Q: The target is the HTH OST-type domain of dog Tudor domain-containing protein 7, and the binder is an antibody Fv.

Target sequence: EADLVSKMLRAVLQSHKNGIALPRLQGEYRSLTGDWIPFKQLGYPTLEAYLRSVPAVVRIETSRSGEITCYAMA

Starting design: VH: QVQLVQSGAEVKKPGASVKVSCKASGYFSPKAKMNWMRQAPGQGLEWMGWIFVAFGIETYADKFQGRVTFTLDTSISTAYMELSRLRSDDTAVYYCARIQKSGDRLTVYWGQGTLVTVSS VL: DVVMTQSPLSLPVTLGQPASISCRSSQSLVSDGGKTHLHWYLQKPGQSPQLLIYLVSKRYSGVPDRFSGSGSGTDFTLKISRVEAEDVGVYYCMQGSLSTTTFGQGTKLEIK

How does this design sit on the target?

A: Every structure and binding outcome here is a prediction, with no measurement behind it. Numbering runs sequentially along each chain, and binder residues are marked VH or VL.

In CDR-H2, VH W50, F52, F55 and I57 cover a largely hydrophobic patch formed by target L4, K7, M8, A11, V12 and T33. VH K33 and K101 form salt bridges with target D35, and VH K31 hydrogen-bonds to the backbone of target S31. VL D32 lies against target P38 and K40 and bonds to the backbone of F39 and K40, while VL S99 meets target E1 and L4.

Q: What does the first step, VL V30L+H37R, do?

A: It is predicted to leave binding about the same. VL L30 only grazes target Q41, as the valine does. VL R37 adds a salt bridge to target D35, but VL D32 ends up near that like charge and loses its bonds to the backbone of target F39 and K40. Gain and loss may cancel. The starting design remains the baseline, the best so far.

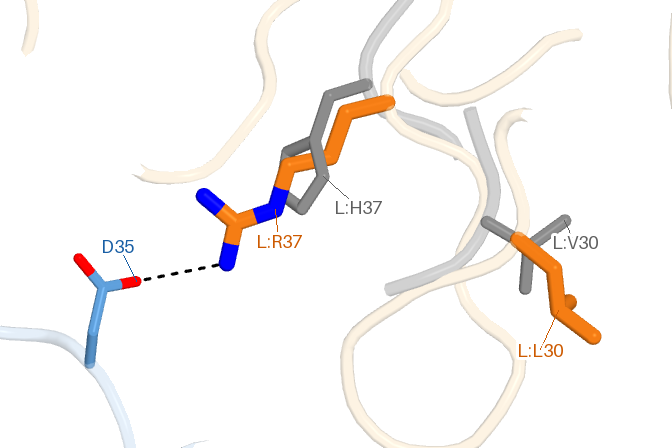
VL V30L+H37R near target D35, with old side chains in gray, new ones in orange and target residues in blue. These views use one predicted model apiece and draw its polar contacts as dashes; only those that persist from model to model count as bonds in the text.

Q: What about VL S31T+D32E?

A: This pair underperforms in silico. VL S31 has little contact to lose, whereas VL D32 holds the target backbone. Glutamate keeps the charge but may be too long for those bonds. That is tentative, since the variant has no reliable pose and the swaps come together.

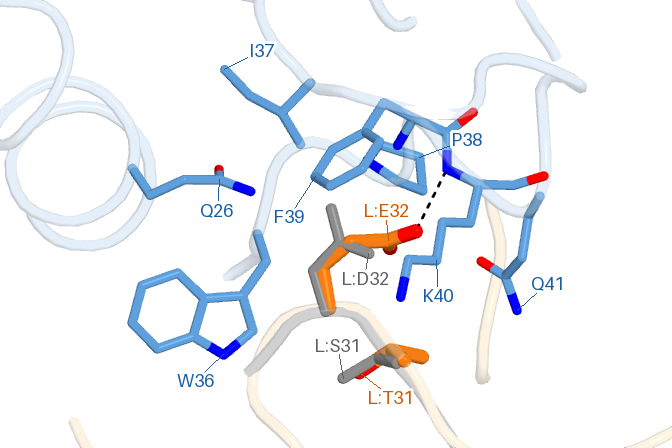
VL S31T+D32E, with the old binder laid onto the new pose, near target P38, F39, K40 and Q41.

Q: And VH K31E + VL D32T?

A: It is expected to reduce affinity greatly. Both original side chains bond to target backbone, VH K31 at S31 and VL D32 at F39 and K40. Reversing one charge and removing the other could disturb both sites, but the complex is too uncertain to show which matters.

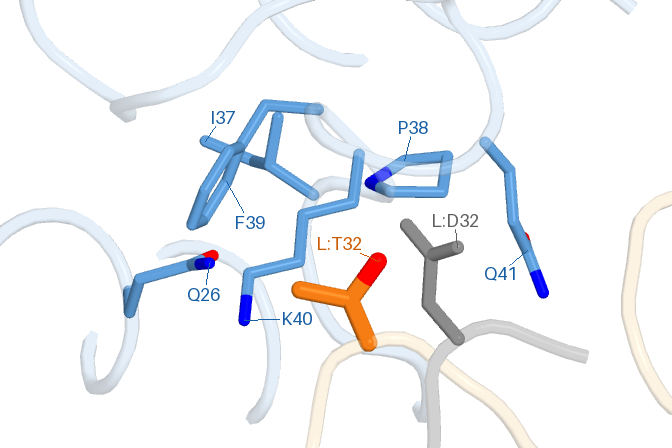
VL D32T near target P38, F39, K40 and Q41.

Q: How does VH F55I fare?

A: It is predicted to weaken binding sharply. VH F55 rests on target M8, A11 and V12, and with isoleucine no dependable pose emerges. A smaller, branched side chain probably cannot cover this helix face as the flat ring does, even though it is hydrophobic.

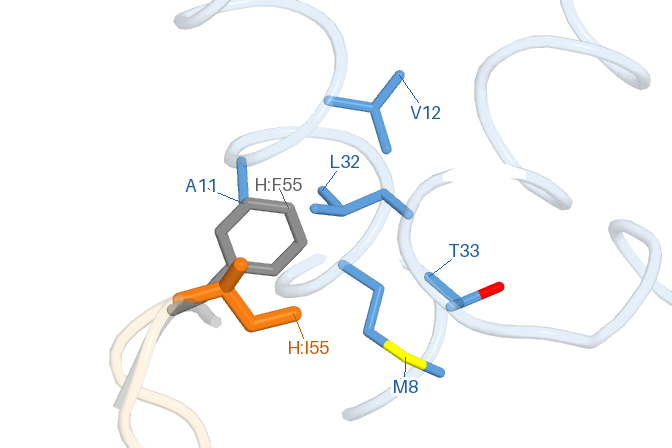
VH F55I beside target M8, A11, V12 and L32.

Q: What comes of VH K31R+A32V?

A: The pair matches the baseline in silico and is not kept. Arginine preserves the lysine's bond to the backbone of target S31, and VH position 32 makes no lasting contact either way. Elsewhere, small shifts run both ways: VL L98 reaches target Q41, while VH F55 leaves target V12.

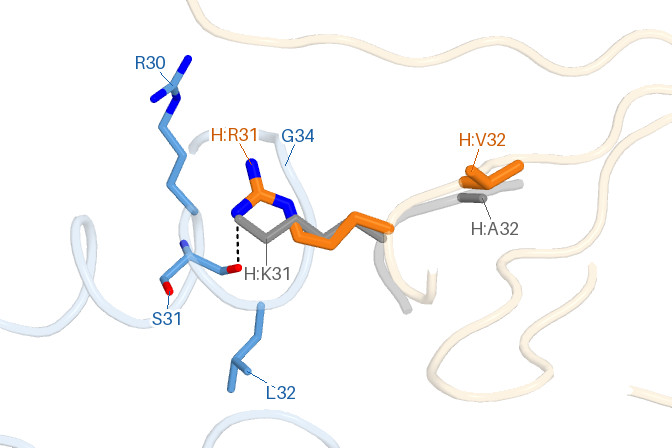
VH K31R+A32V near target R30, S31, L32 and G34.

Q: And VH M34I + VL S97L?

A: Expected affinity hardly moves, so the baseline stays. Neither original residue steadily touches the target. VH I34 stays out of contact too, and VL L97 merely brushes target Q41, so the new side chains seem to bury little target surface.

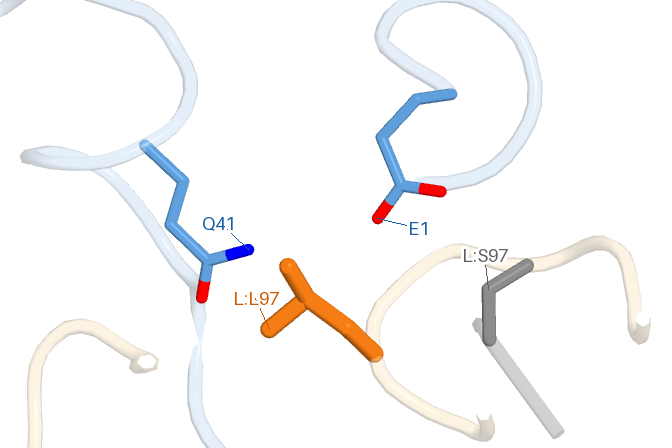
VL S97L with target E1 and Q41.

Q: What happens with VL S31R+G33D?

A: This step is predicted to strengthen binding and becomes the baseline. Where serine only skims target Q41, VL R31 lies against it and forms a salt bridge with target D35. VL D33, like the glycine, has no steady contact. A long cation suits the acidic target loop, but this step alone cannot say which swap supplies the gain.

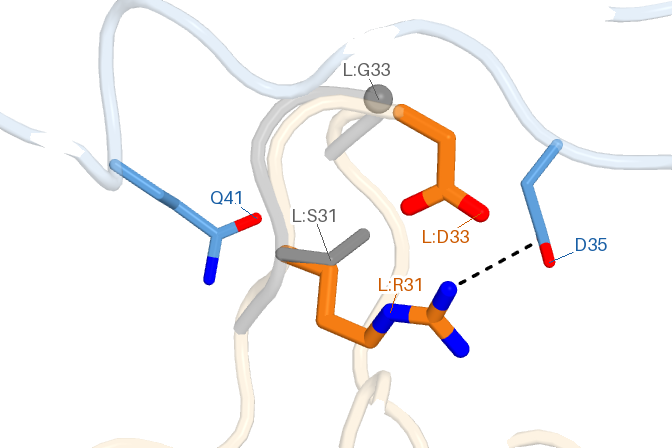
VL S31R+G33D with target D35 and Q41.

Q: How does VH K33Y+I57L compare with that baseline?

A: It underperforms in silico and is set aside. VH Y33 trades the salt bridge with target D35 for a hydrogen bond, lies against target M8 and T33, and bonds to the T33 backbone. VH L57 touches target K7 and M8, as isoleucine does. VL R31 also loses its bridge to target D35. These contacts do not single out either swap.

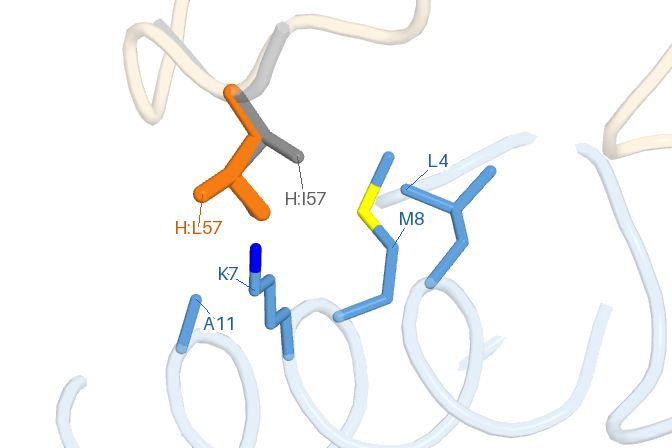
VH I57L beside target L4, K7, M8 and A11.

Q: What about VH K101Q + VL D32Q?

A: It probably underperforms in silico, though the call is uncertain. VH Q101 gives up the salt bridge to target D35 and finds no replacement. VL Q32 leans on target W36 and P38 but lacks the bonds that aspartate makes in this baseline to the backbone of target F39 and Q41. Either loss could matter.

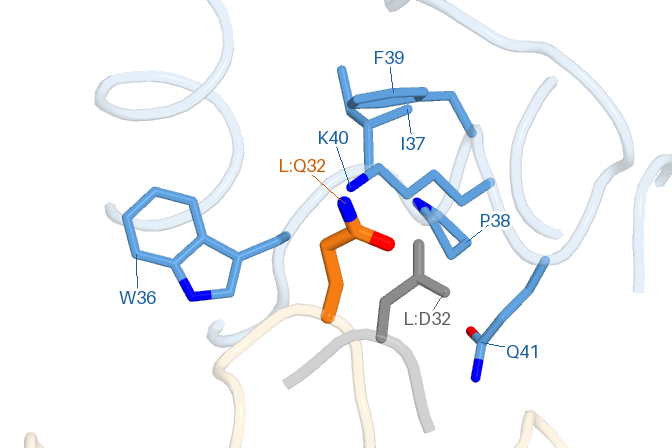
VL D32Q near target W36, P38, F39 and Q41.

Q: And VL R31Y+S97T?

A: This is predicted to weaken binding, again with some doubt. VL Y31 loses the arginine's bridge to target D35 and scarcely reaches target Q41. VL T97 adds only a glancing touch on target E1. The rigid ring may fit poorly here, although its effect is not isolated.

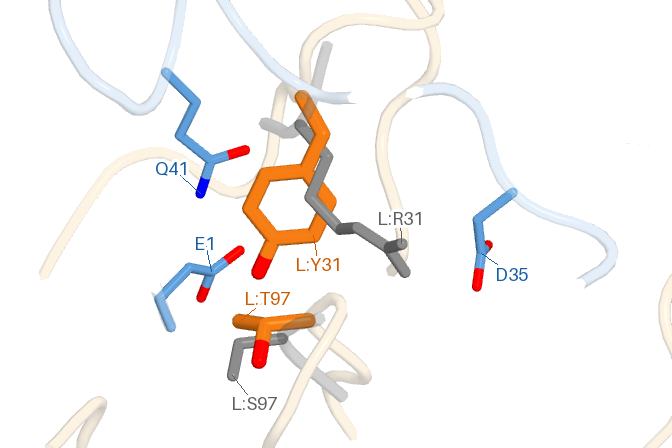
VL R31Y+S97T with target E1, D35 and Q41.

Q: What does VH K31E + VL S97R do?

A: Predicted binding is essentially unchanged, and the baseline holds. VH K31 only skims target S31 and T33 in this baseline, and glutamate likewise skims target T33 and G34. VL position 97 stays out of steady contact. Tolerance of VH K31E here suggests that VL D32T drives the large loss when those two are paired, though the backgrounds differ.

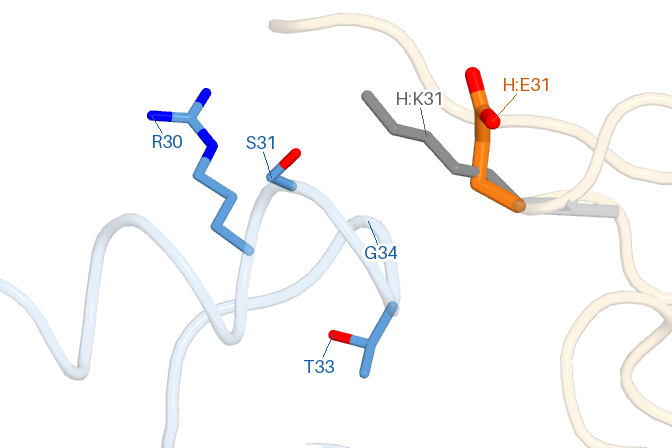
VH K31E near target R30, S31, T33 and G34.

Q: What about VL R31N alone?

A: It is expected to reduce affinity. Asparagine hydrogen-bonds to target Q41 but gives up the arginine's packing there and its salt bridge with target D35. VL S99 also slips off target L4. The new bond evidently does not make up for whatever is lost.

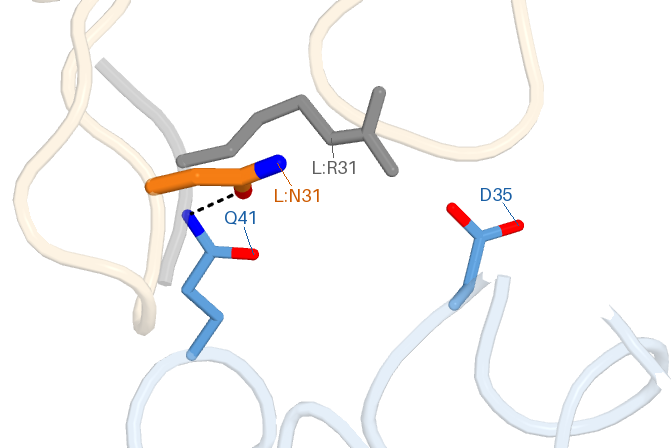
VL R31N with target D35 and Q41.

Q: How does VL D32L fare?

A: It is predicted to weaken binding slightly. Leucine still rests on target P38, but its side chain cannot bond to the backbone of target F39 and Q41. Aspartate often suits the exposed backbone amides at the start of a helix, which may explain its edge here. Leucine's packing may soften the loss.

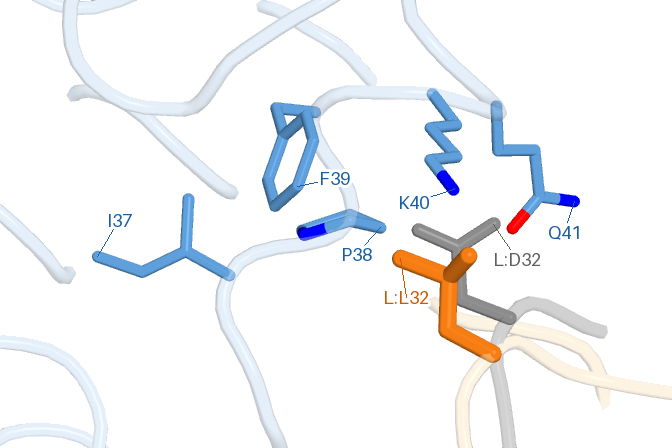
VL D32L near target P38, F39, K40 and Q41.

Q: And VL R31S, which restores the serine?

A: It performs about level with the baseline in silico, so VL R31 stays. Serine loses the bridge to target D35 and most contact with target Q41, while VH D104 gains a possibly compensating bridge to target R30. The arginine's bridge thus looks dispensable, and its loss alone cannot explain the asparagine or tyrosine results. This variant differs from the start only by VL G33D, which suggests that swap contributes to the earlier gain.

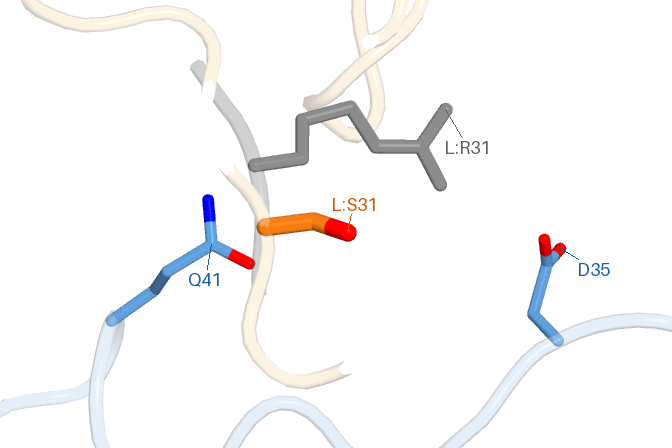
VL R31S with target D35 and Q41.

Q: What does VH K33Y do by itself?

A: It outperforms the baseline in silico and is carried forward. In place of lysine's salt bridge, tyrosine hydrogen-bonds to target D35 and the T33 backbone, and its ring settles against target M8 and T33. It seems well suited to this border between hydrophobic and polar surface, and VH K101 still supplies a countercharge for target D35. The earlier loss with VH K33Y+I57L therefore points to I57L, perhaps through side-chain shape, since leucine touches the same residues.

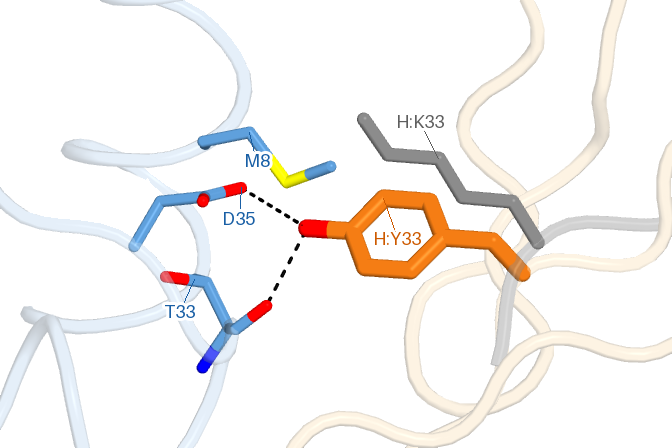
VH K33Y with target M8, T33 and D35.

Q: What about VH F55E?

A: It is expected to reduce affinity severely. In this baseline VH F55 covers target M8, A11, V12 and L32, and the glutamate variant cannot be placed with confidence. Burying a charge there should be costly. Since isoleucine also fares badly, losing the broad ring is the likely common cause.

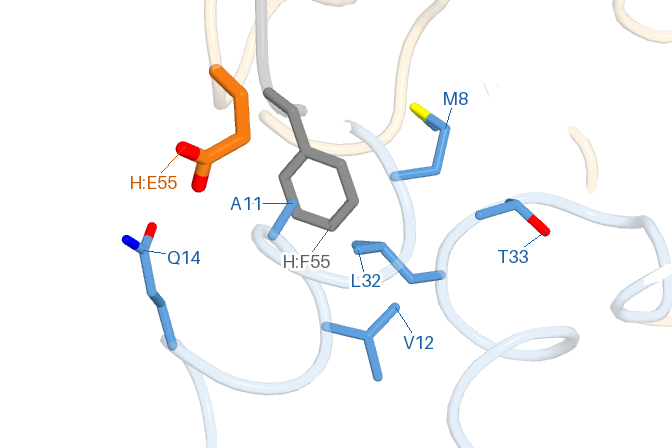
VH F55E beside target M8, A11, V12 and L32.

Q: And VH P30G + VL V30L?

A: The step underperforms in silico. VH position 30 has no steady contact before or after. VL L30 goes beyond valine's light touch to bond with target Q41 through its backbone, but VL D32 loses its own bonds to that residue. VL V30L also appears in a neutral pair earlier, so glycine loosening CDR-H1 is plausible, though unproven.

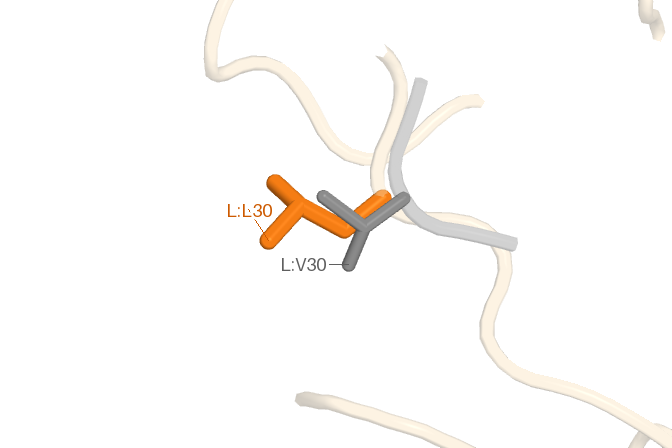
VL V30L, with no target residue close enough to be drawn.

Q: What comes of VH A54L+E58D?

A: It is expected to enhance affinity, and both swaps join the baseline. Neither original residue has a steady contact. VH L54 now reaches target L32, while VH D58 just brushes target L4. VH T59 settles on target L4 and VL L98 on target V5, although VH F55 leaves target M8. Wider hydrophobic coverage may explain the gain, but the credit belongs to the pair.

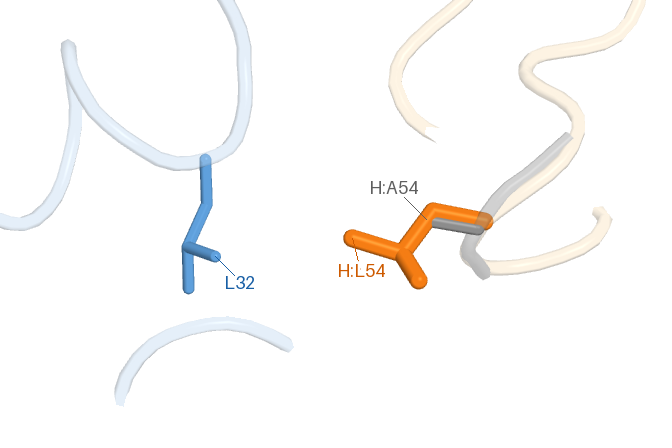
VH A54L with target L32.

Q: How does VL S99K fare?

A: Predicted affinity stays about the same, and the swap is not kept. Serine sits against target E1, whereas lysine hardly touches it and forms no salt bridge. VH Y33 also loses its bond to target D35, at no clear cost. A likely mobile residue at the end of the target chain may offer little to an opposite charge.

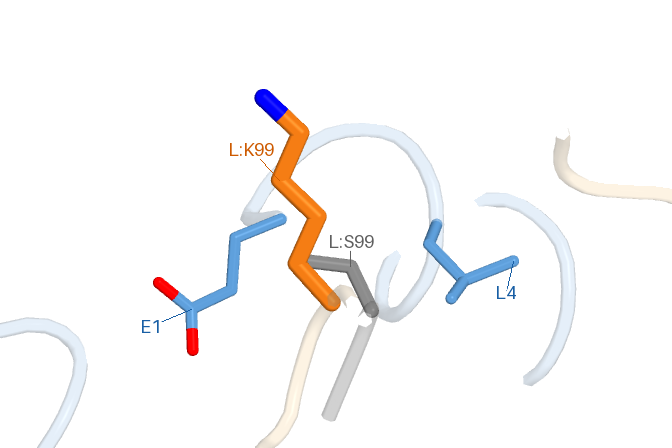
VL S99K with target E1 and L4.

Q: Which design is best overall?

A: The one carrying VH K33Y+A54L+E58D and VL S31R+G33D. It far outperforms the starting design in silico, and its interface is confidently predicted.

Final design: VH: QVQLVQSGAEVKKPGASVKVSCKASGYFSPKAYMNWMRQAPGQGLEWMGWIFVLFGIDTYADKFQGRVTFTLDTSISTAYMELSRLRSDDTAVYYCARIQKSGDRLTVYWGQGTLVTVSS VL: DVVMTQSPLSLPVTLGQPASISCRSSQSLVRDDGKTHLHWYLQKPGQSPQLLIYLVSKRYSGVPDRFSGSGSGTDFTLKISRVEAEDVGVYYCMQGSLSTTTFGQGTKLEIK

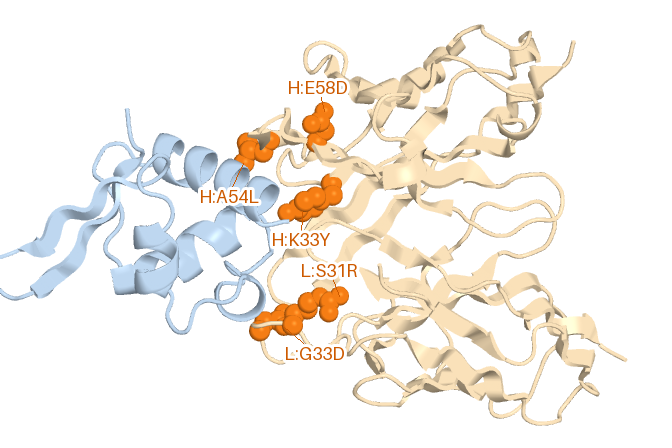
The whole final complex, with the target in pale blue, the binder in pale orange and side chains that differ from the start as orange spheres.

Q: What does this target want from a binder?

A: The predictions favor broad aromatic and aliphatic cover over target L4, M8, A11, V12 and L32, supplied by VH W50, F52, L54, F55 and I57. At the edge of that patch they prefer tyrosine at VH 33, which can both pack and hydrogen-bond.

Around this core they favor well-placed polar groups. In the final model VH K101 pairs with target D35, VH D104 pairs with target R30, and the short carboxylate of VL D32 holds the backbone of target F39, K40 and Q41. VL D33 lies against target W36. VL 31 accepts arginine or serine, but does less well with asparagine and perhaps tyrosine.

They argue most clearly against isoleucine or glutamate at VH 55, and also against leucine at VH 57 alongside VH Y33. Every variant replacing VL D32 trends downward, though only leucine is tested alone and its cost is slight. Added positive charge at VL 37, 97 or 99 brings no predicted benefit in the combinations tried.